# A nanobody against the UPF0102 protein SFBNYU_009020

Target, SFBNYU_009020 from unclassified Candidatus Arthromitus (possibly one domain of it): MTTKDIGNLGEILAVKVLLNKNFKIINKNFRSKRGEIDIICSKDNVISFVEVKSICMFKNNFILEPREQINNRKIFKIRNTANYFLTINNLNNIFYKFDLMEIKFWGNKKYSYNYIENIF

Starting nanobody: DVQLVESGGGLVNPGGSLRLSCAASGRIFSTNWMGWFRQAPGKEREFVVAIKNENHVLDAVSLEGRFTISRDNAKNTVYLQINSLRPEDTAVYYCASATPEVSDLPDEPSDYAYWGQGTLVTVSS

In silico complex, binder last:
């Protein structure tokens, strides 16, 4: 399974998790010239801008990929892209937040998710 | 110390749904993993899904999201929603509570200190 395949599966699982939490999916892989947001969704009149991080964990043959931290440069890009989205959709007075969906693949067809709201 | 009582099992048609409940008596900390296992006739007990909190779940990709765990700490109860039931889902379903020091991967029976008596789910053909 390639790094691209792991990322694609992680985004599919993140969407399923958000749907099971009664979010409405507004957009996936929303791009601007300044950045990208993996998932845009809403619930209870709050917009969530969700970053998906997929991590491959293997119990018998440890392959621990370094967790990519969300640095200040990435935060800046995400905020700019979110502001662009809100502006073009005339959503100036809506509550919004930035969340992280962490997906870990454990092997033997098991995964875990940890959904962290208001990460920044 | 802790007793777990499952309910909600029964006979269902293929494609149907069931919601299993696991009521706990005694102290279960909100940070303890709670899990569901199942055992089909003649088979080993197998992991289904586990929950630490509403936002932190361990699941099996092979079950294709048909099994959804949830937790209501105010009611001291864990639920398992089973959708699109198939004959191969026929099993006794067990609720379990992990020890506080269990790792991030509580997918084995040995990770769990307290067990319910089980509830039978039968999917007719």
């Amino acid at each position: 399974m390639t790094t691209k395949d792991i990322g694609n599966l992680g985004e599919i699982l993140a969407v399923k998790v958000l749907l099971n939490k009664n979010f409405k999916i507004i957009n996936k892989n929303f791009r601007s010239k300044r950045g990208e947001i993996d998932i845009i969704c809403s619930k209870d009149n709050v917009i969530s801008f969700v970053e998906v991080k997929s991590i491959c964990m293997f119990k018998n043959n440890f392959i621990l990929e370094p967790r990519e931290q969300i640095n200040n440069r990435k935060i800046f890009k995400i905020r700019n892209t979110a502001n662009y989205f809100l502006t073009i959709n005339n959503l100036n007075n809506i509550f919004y937040k930035f969340d992280l969906m962490e997906i870990k693949f454990w092997g033997n067809k098991k995964y875990s998710y940890n959904y962290i709201e208001n990460i920044f | 110390d802790v007793q777990l009582v499952e309910s909600g099992g029964g006979l269902v048609n293929p494609g149907g749904s069931l919601r299993l409940s696991c009521a706990a008596s005694g102290r279960i900390f909100s940070t303890n993993w709670m899990g569901w296992f199942r055992q089909a006739p003649g088979k080993e007990r197998e992991f289904v899904v586990a929950i630490k909190n509403e936002n932190h779940v361990l699941d099996a990709v092979s079950l294709e999201g048909r099994f959804t765990i949830s937790r209501d700490n105010a009611k001291n109860t864990v639920y398992l929603q089973i959708n699109s039931l198939r004959p191969e889902d026929t099993a006794v379903y067990y609720c379990a509570s992990a020890t506080p020091e269990v790792s991030d991967l509580p997918d084995e029976p040995s990770d769990y200190a307290y067990w319910g008596q089980g509830t039978l789910v039968t999917v007719s053909s």

The site centred on a target strand, Lys110 to Tyr115, with Trp106 and the helical Lys21 nearby. The nanobody's CDR2 ran alongside it, with Asn55, Val57, Asp59 and framework Val61 making backbone hydrogen bonds to target Tyr115, Tyr113, Tyr111 and Lys109, respectively. From CDR3, Asp104 and Leu105 touched target Trp106, and Asp107 formed a salt bridge with target Lys110.

Numbering is sequential along each chain, not by an antibody scheme. All structures and binding effects were computed, not measured. Each mutant was built from, and compared with, the best nanobody so far, called the template.

## The CDR2 strand and its CDR3 neighbours

Asn55Phe/Val57Pro/Leu58Tyr came out far behind in the prediction, with no reliable binding pose. Proline lacks a backbone NH, so it may have disrupted the pairing of Val57 with target Tyr113. Phenylalanine also could not reproduce the side-chain hydrogen bonding of Asn55.

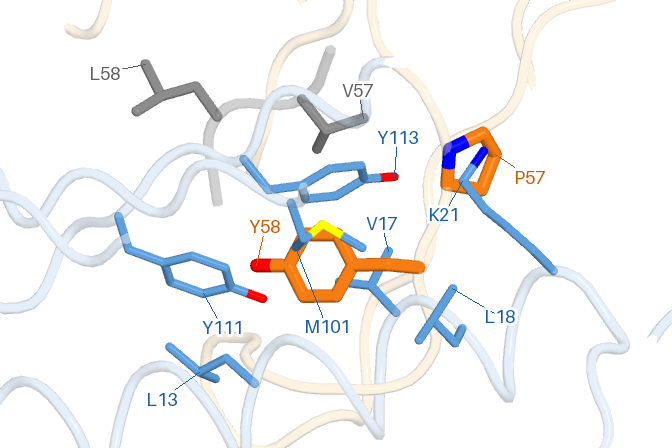
Leu58Tyr and Val57Pro laid onto the template's pose near target Tyr111 and Tyr113, with old side chains gray, new ones orange and target residues blue. Only one of the repeated predictions is pictured each time, with dashes for its possible hydrogen bonds; the description keeps to bonds found in a majority of the models.

With Leu58Tyr/Leu105Tyr, predicted affinity was about unchanged. Leu58 had touched only target Ser112, whereas Tyr58 also reached Trp106, Lys110 and Tyr111. Tyr105 added target Ser112 to its Trp106 contact, while Asp107 stopped packing against target Lys110. Broader contact brought no net gain, and the template stayed.

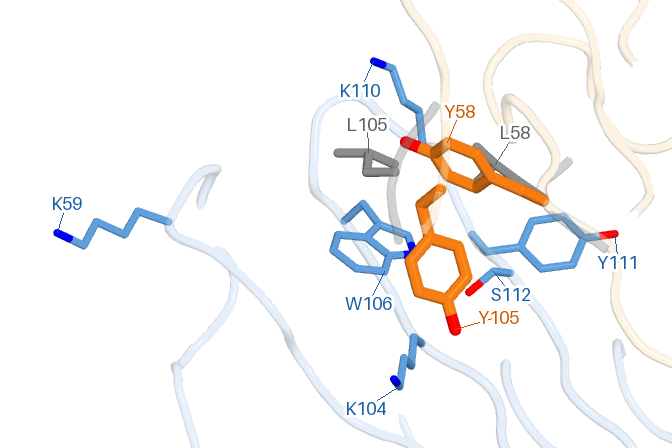
Leu58Tyr and Leu105Tyr beside target Trp106, Lys110, Tyr111 and Ser112.

Predicted affinity fell sharply for Asn55Gln/Leu58Pro/Asp107Tyr, and the model could not place the nanobody with confidence. Glutamine lengthened a side chain that had hydrogen-bonded to target Lys21, proline entered the paired strand, and tyrosine removed the charge facing target Lys110. Any of these could have contributed.

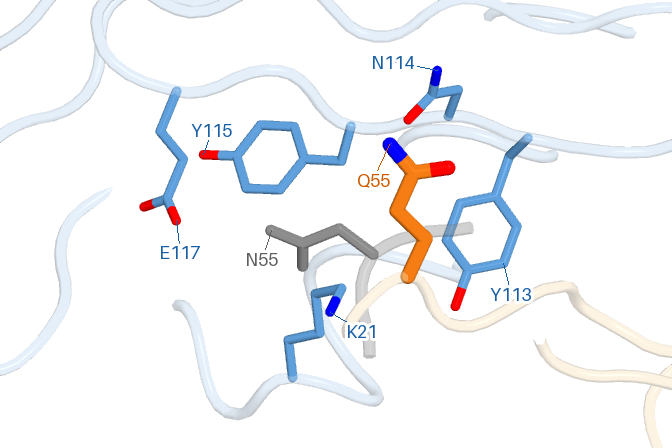
Asn55Gln laid onto the template's pose near target Lys21, Tyr115 and Glu117.

Glu54Lys/Leu58Val/Asp107Pro was predicted to weaken binding greatly and gave no dependable pose. Glu54 had bonded to target Lys21 through its backbone, which lysine could also do in principle. However, reversing that charge and removing the Asp107 carboxylate may have suited this lysine-rich site poorly.

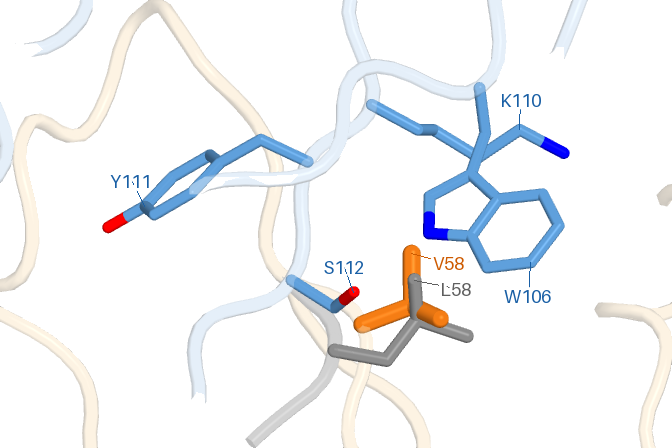
Leu58Val near target Trp106, Lys110, Tyr111 and Ser112.

Asn32Asp/Val102Arg/Pro109Leu came out level in the prediction and was not kept. None of these CDR1 and CDR3 positions touched the target consistently, before or after, which probably explained the tolerance. Elsewhere, Val61 gained a contact with target Lys110.

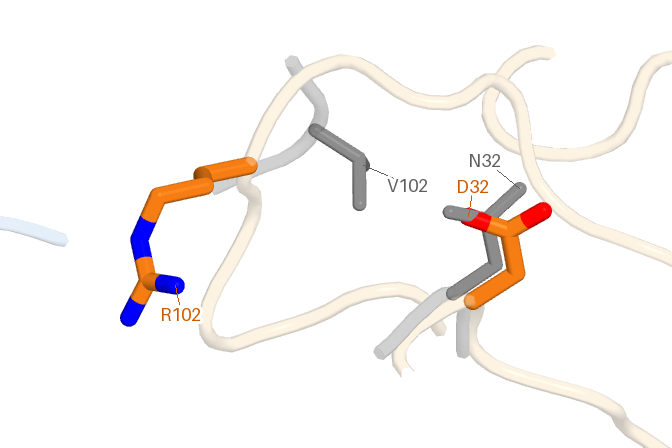
Asn32Asp and Val102Arg, with no target residue close enough to be drawn.

For Val57Asp/Asp59Glu/Asp107Glu, predicted affinity decreased steeply, and no convincing complex emerged. Val57 had rested against target Tyr113, and aspartate, which is charged and a poor strand former, was plausibly a bad replacement. The glutamates preserved charge but changed the reach toward target Tyr111 and Lys110.

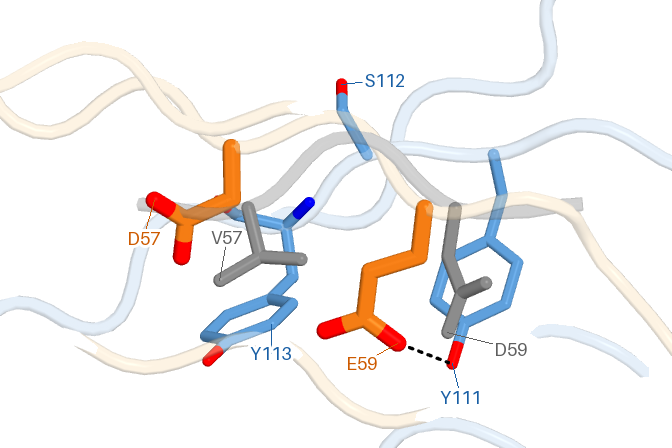
Asp59Glu and Val57Asp along target Tyr111, Ser112 and Tyr113.

Leu58Pro/Leu105Pro finished far behind in the prediction, without a settled pose. The leucines had contacted target Ser112 and Trp106, respectively. Position 58 lay between residues paired with the target backbone, so a proline there may have distorted the strand, although its effect was not isolated.

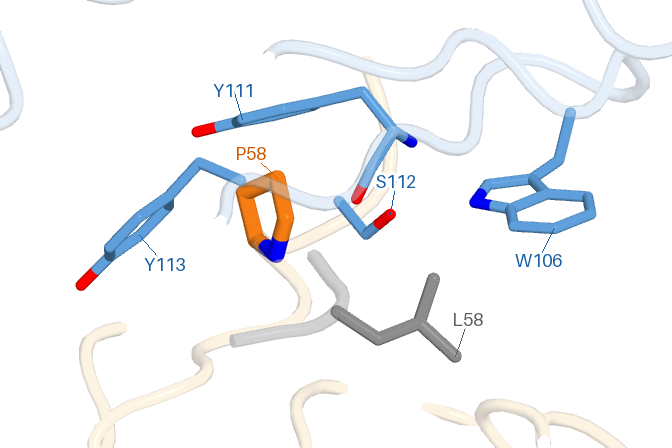
Leu58Pro laid onto the template's pose near target Trp106, Tyr111, Ser112 and Tyr113.

Glu54Asp/Asn55Lys/Leu58Ala lowered predicted affinity. Asp54 kept the backbone bond to target Lys21. Lys55 remained paired with target Tyr115 and gained a salt bridge to Glu117, but lost the asparagine's other hydrogen bonds to Lys21 and Tyr115. Ala58 only grazed target Tyr111 and Ser112. The new salt bridge apparently did not make up for these losses.

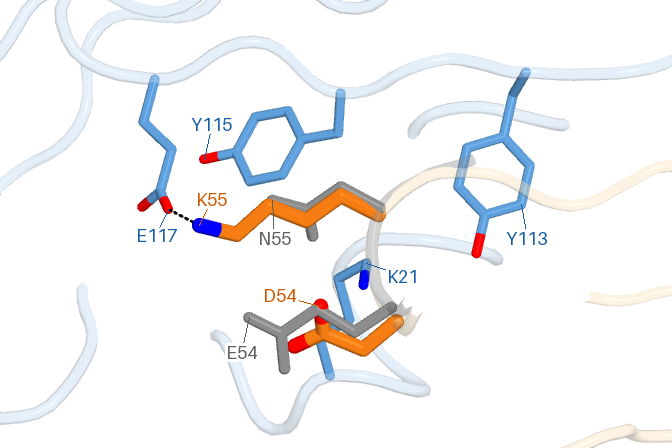
Asn55Lys and Glu54Asp near target Lys21, Tyr115 and Glu117.

## The middle of the strand and the acidic stretch of CDR3

Predicted affinity dropped a long way with Leu58Gln/Asp59Ser, whose pose was uncertain. Glutamine put a polar amide where leucine had packed on target Ser112, and serine shortened the side chain against target Tyr111. Weaker packing along the strand was one possible cause.

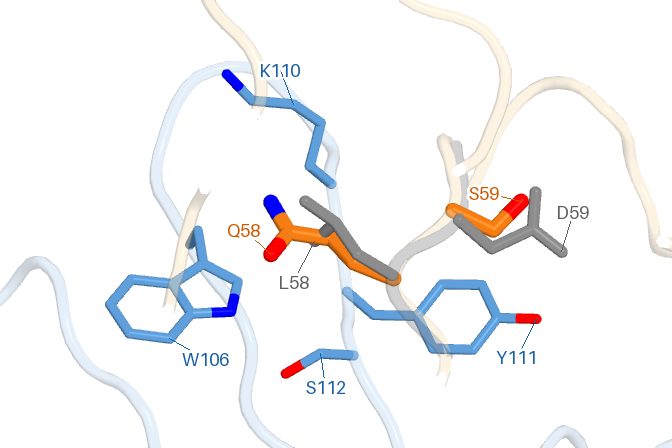
Asp59Ser and Leu58Gln near target Trp106, Lys110, Tyr111 and Ser112.

Val57Ile/Leu58Trp was predicted to weaken binding severely, leaving no trustworthy pose. Both positions stayed hydrophobic, but both grew. The space against target Tyr113 and Ser112 may not have accommodated them, even though tyrosine had fitted at 58.

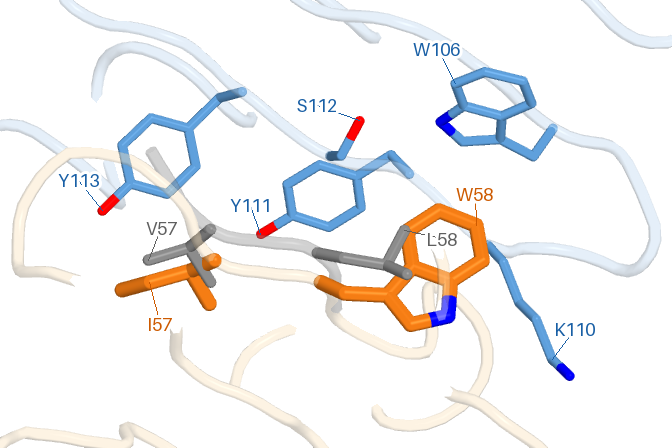
Leu58Trp and Val57Ile near target Trp106, Ser112 and Tyr113.

His56Met/Val57Ser/Leu105Trp trailed far behind in the prediction and could not be docked reliably. The substitutions replaced the histidine against target Asn114, removed valine's nonpolar surface from Tyr113 and added bulk beside Trp106. Their separate costs remained unknown.

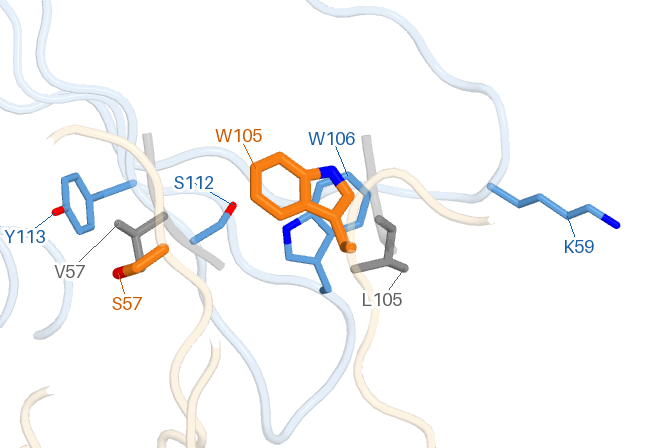
Leu105Trp and Val57Ser near target Trp106, Ser112 and Tyr113.

A large decrease in predicted affinity followed Val57Leu/Asp107Tyr/Glu108Gln, again with no clear pose. Leucine lacks the β-branching that suits valine to strands, and tyrosine could not form the salt bridge with target Lys110. Glu108 had made no lasting contact, but its replacement removed another negative charge.

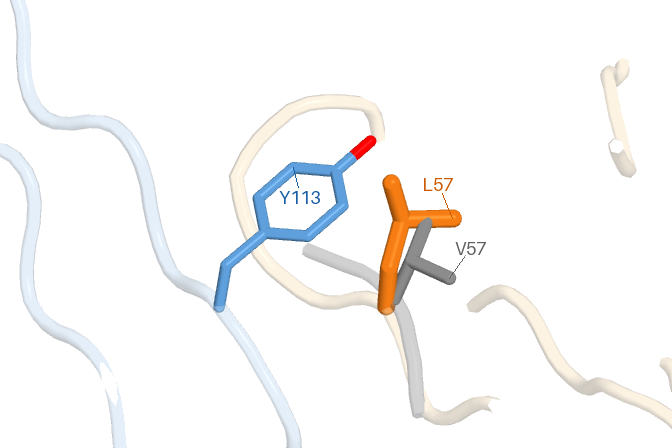
Val57Leu laid onto the template's pose beside target Tyr113.

Asp59Glu/Asp107Gln/Glu108Arg came out behind in the prediction. Glu59 kept its pairing and packing with target Tyr111 and added a hydrogen bond to it. Gln107 touched target Lys110 without a salt bridge, and Arg108 made no regular contact. Losing negative charge near that lysine may have outweighed the added bond.

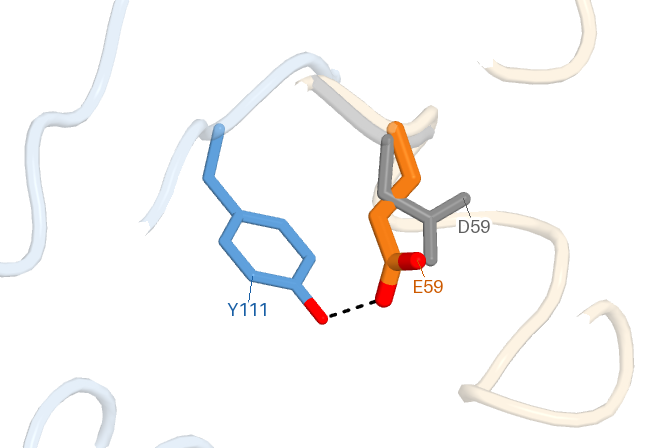
Asp59Glu beside target Tyr111.

## Around target Trp106 and along the strand

Leu58Phe/Pro100Lys/Leu105Pro raised predicted affinity and became the template. Phe58 extended from target Ser112 to Trp106, Lys110 and Tyr111, Pro105 retained the Trp106 contact, and Lys100 stayed off the interface. The ring was a plausible contributor, but Tyr58 had reached the same residues without a gain, so the accompanying substitutions or the absent hydroxyl may have mattered. Since Pro105 was tolerated here, Pro58 became the likelier problem in Leu58Pro/Leu105Pro.

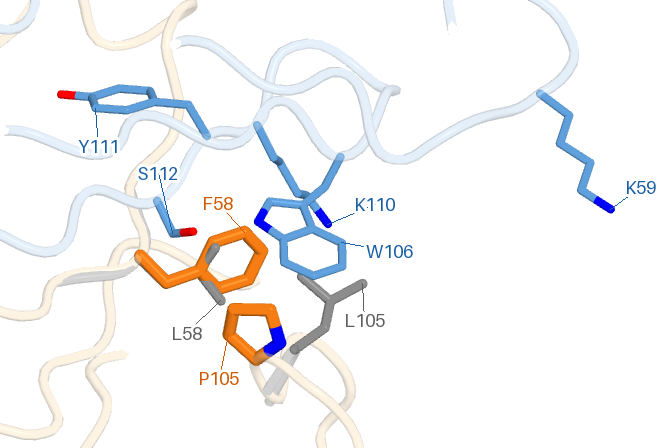
Leu58Phe and Leu105Pro near target Trp106, Lys110, Tyr111 and Ser112.

On this template, His56Asn/Val57Gly/Phe58Ser reduced predicted affinity drastically, and the pose became unreliable. Three consecutive side chains shrank, probably stripping away much of the packing against target Asn114, Tyr113 and the patch around Trp106.

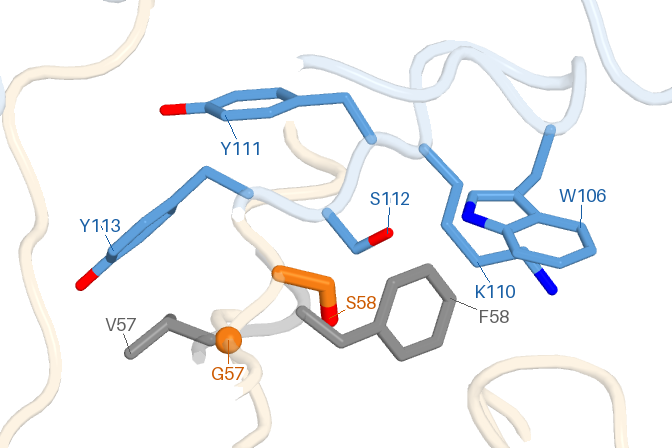
Phe58Ser and Val57Gly near target Trp106, Ser112 and Tyr113.

Thr99Arg/Pro106Val came out ahead in the prediction and was carried forward. Neither position had a persistent target contact before or after, so the contacts did not explain the gain. An indirect effect on the shape of CDR3 was possible.

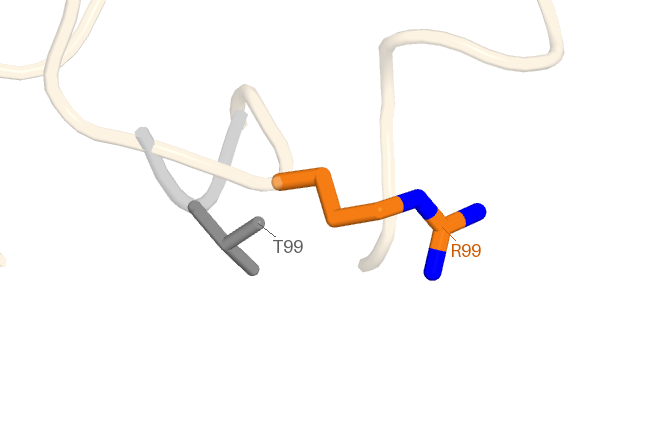
Thr99Arg, with no target residue close enough to be drawn.

Predicted affinity increased with Asp59Gly/Glu101Asp/Asp104Glu, which became the next template. Gly59 kept the backbone bond to target Tyr111 but no longer packed on it, and neither did Phe58. The longer Glu104 stayed on target Trp106 and added a hydrogen bond to Ser112, while Asp101 remained out of contact. In the framework, Ala60 met target Lys110, and Glu64 reached the helical Leu13 and Lys16. Removing the side chain at 59 may have let the framework settle closer, though no mutant tested this alone.

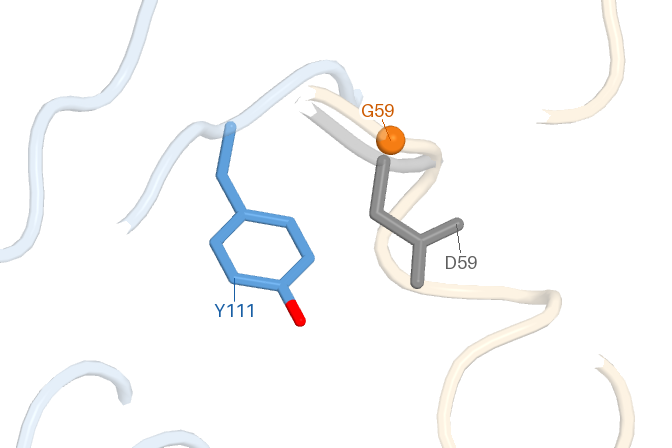
Asp59Gly beside target Tyr111.

Asn55Thr/Phe58Leu/Gly59Ser was predicted to weaken binding considerably. Thr55 stayed paired with target Tyr115 but lost the asparagine's additional hydrogen bonds to it and to Lys21. Leu58 touched only target Ser112, and Ser59 restored packing on Tyr111. Val61 and Asp107 gained packing on target Lys110, but Ala60 lost it, and Glu64 lost its contact with target Lys16 and a hydrogen bond to Asn20. Backbone pairing survived at 55 and 59, suggesting that it was not sufficient by itself.

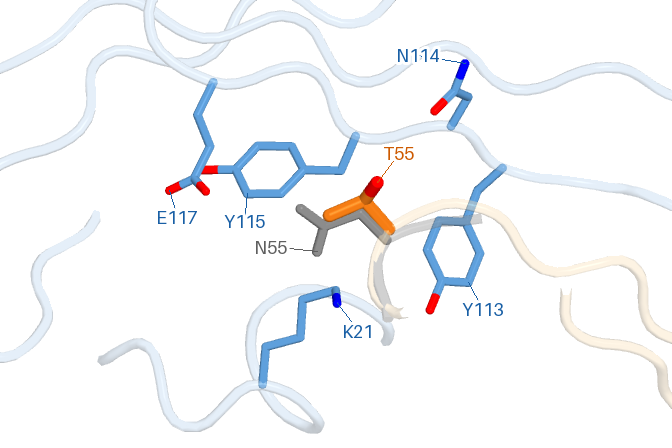
Asn55Thr near target Lys21, Tyr115 and Glu117.

## The whole interface

The best design carried Leu58Phe/Asp59Gly/Thr99Arg/Pro100Lys/Glu101Asp/Asp104Glu/Leu105Pro/Pro106Val. It came out far ahead of the starting nanobody in the prediction, with a confidently modelled interface.

Final nanobody: DVQLVESGGGLVNPGGSLRLSCAASGRIFSTNWMGWFRQAPGKEREFVVAIKNENHVFGAVSLEGRFTISRDNAKNTVYLQINSLRPEDTAVYYCASARKDVSEPVDEPSDYAYWGQGTLVTVSS

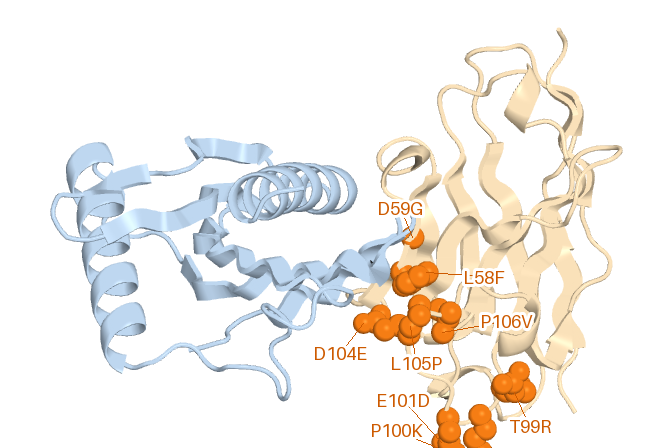
The final complex, with the target pale blue, the nanobody pale orange and side chains that differ from the start as orange spheres.

The predictions favored a binder that paired its backbone with target Lys109 to Tyr115 through positions 55, 57, 59 and 61. Along that strand, they favored the short amide of Asn55 for hydrogen bonds to target Lys21 and Tyr115, and the compact, nonpolar Val57 against target Tyr113. The best combination also had a phenylalanine ring at 58, spanning target Trp106, Lys110 and Ser112, and glycine at 59.

Around the strand, Glu104 and Pro105 covered target Trp106, and Asp107 supplied a negative charge for target Lys110. Framework Glu64 packed on target Leu13 and Lys16 and hydrogen-bonded to Asn20 and Tyr111.

The predictions argued against proline within the paired strand, small or polar aliphatic side chains at 58, and replacing Asn55, Val57 or Asp107, since every mutant altering one of those three came out behind. Because substitutions were always tested in groups, these preferences were better supported for combinations than for any single residue.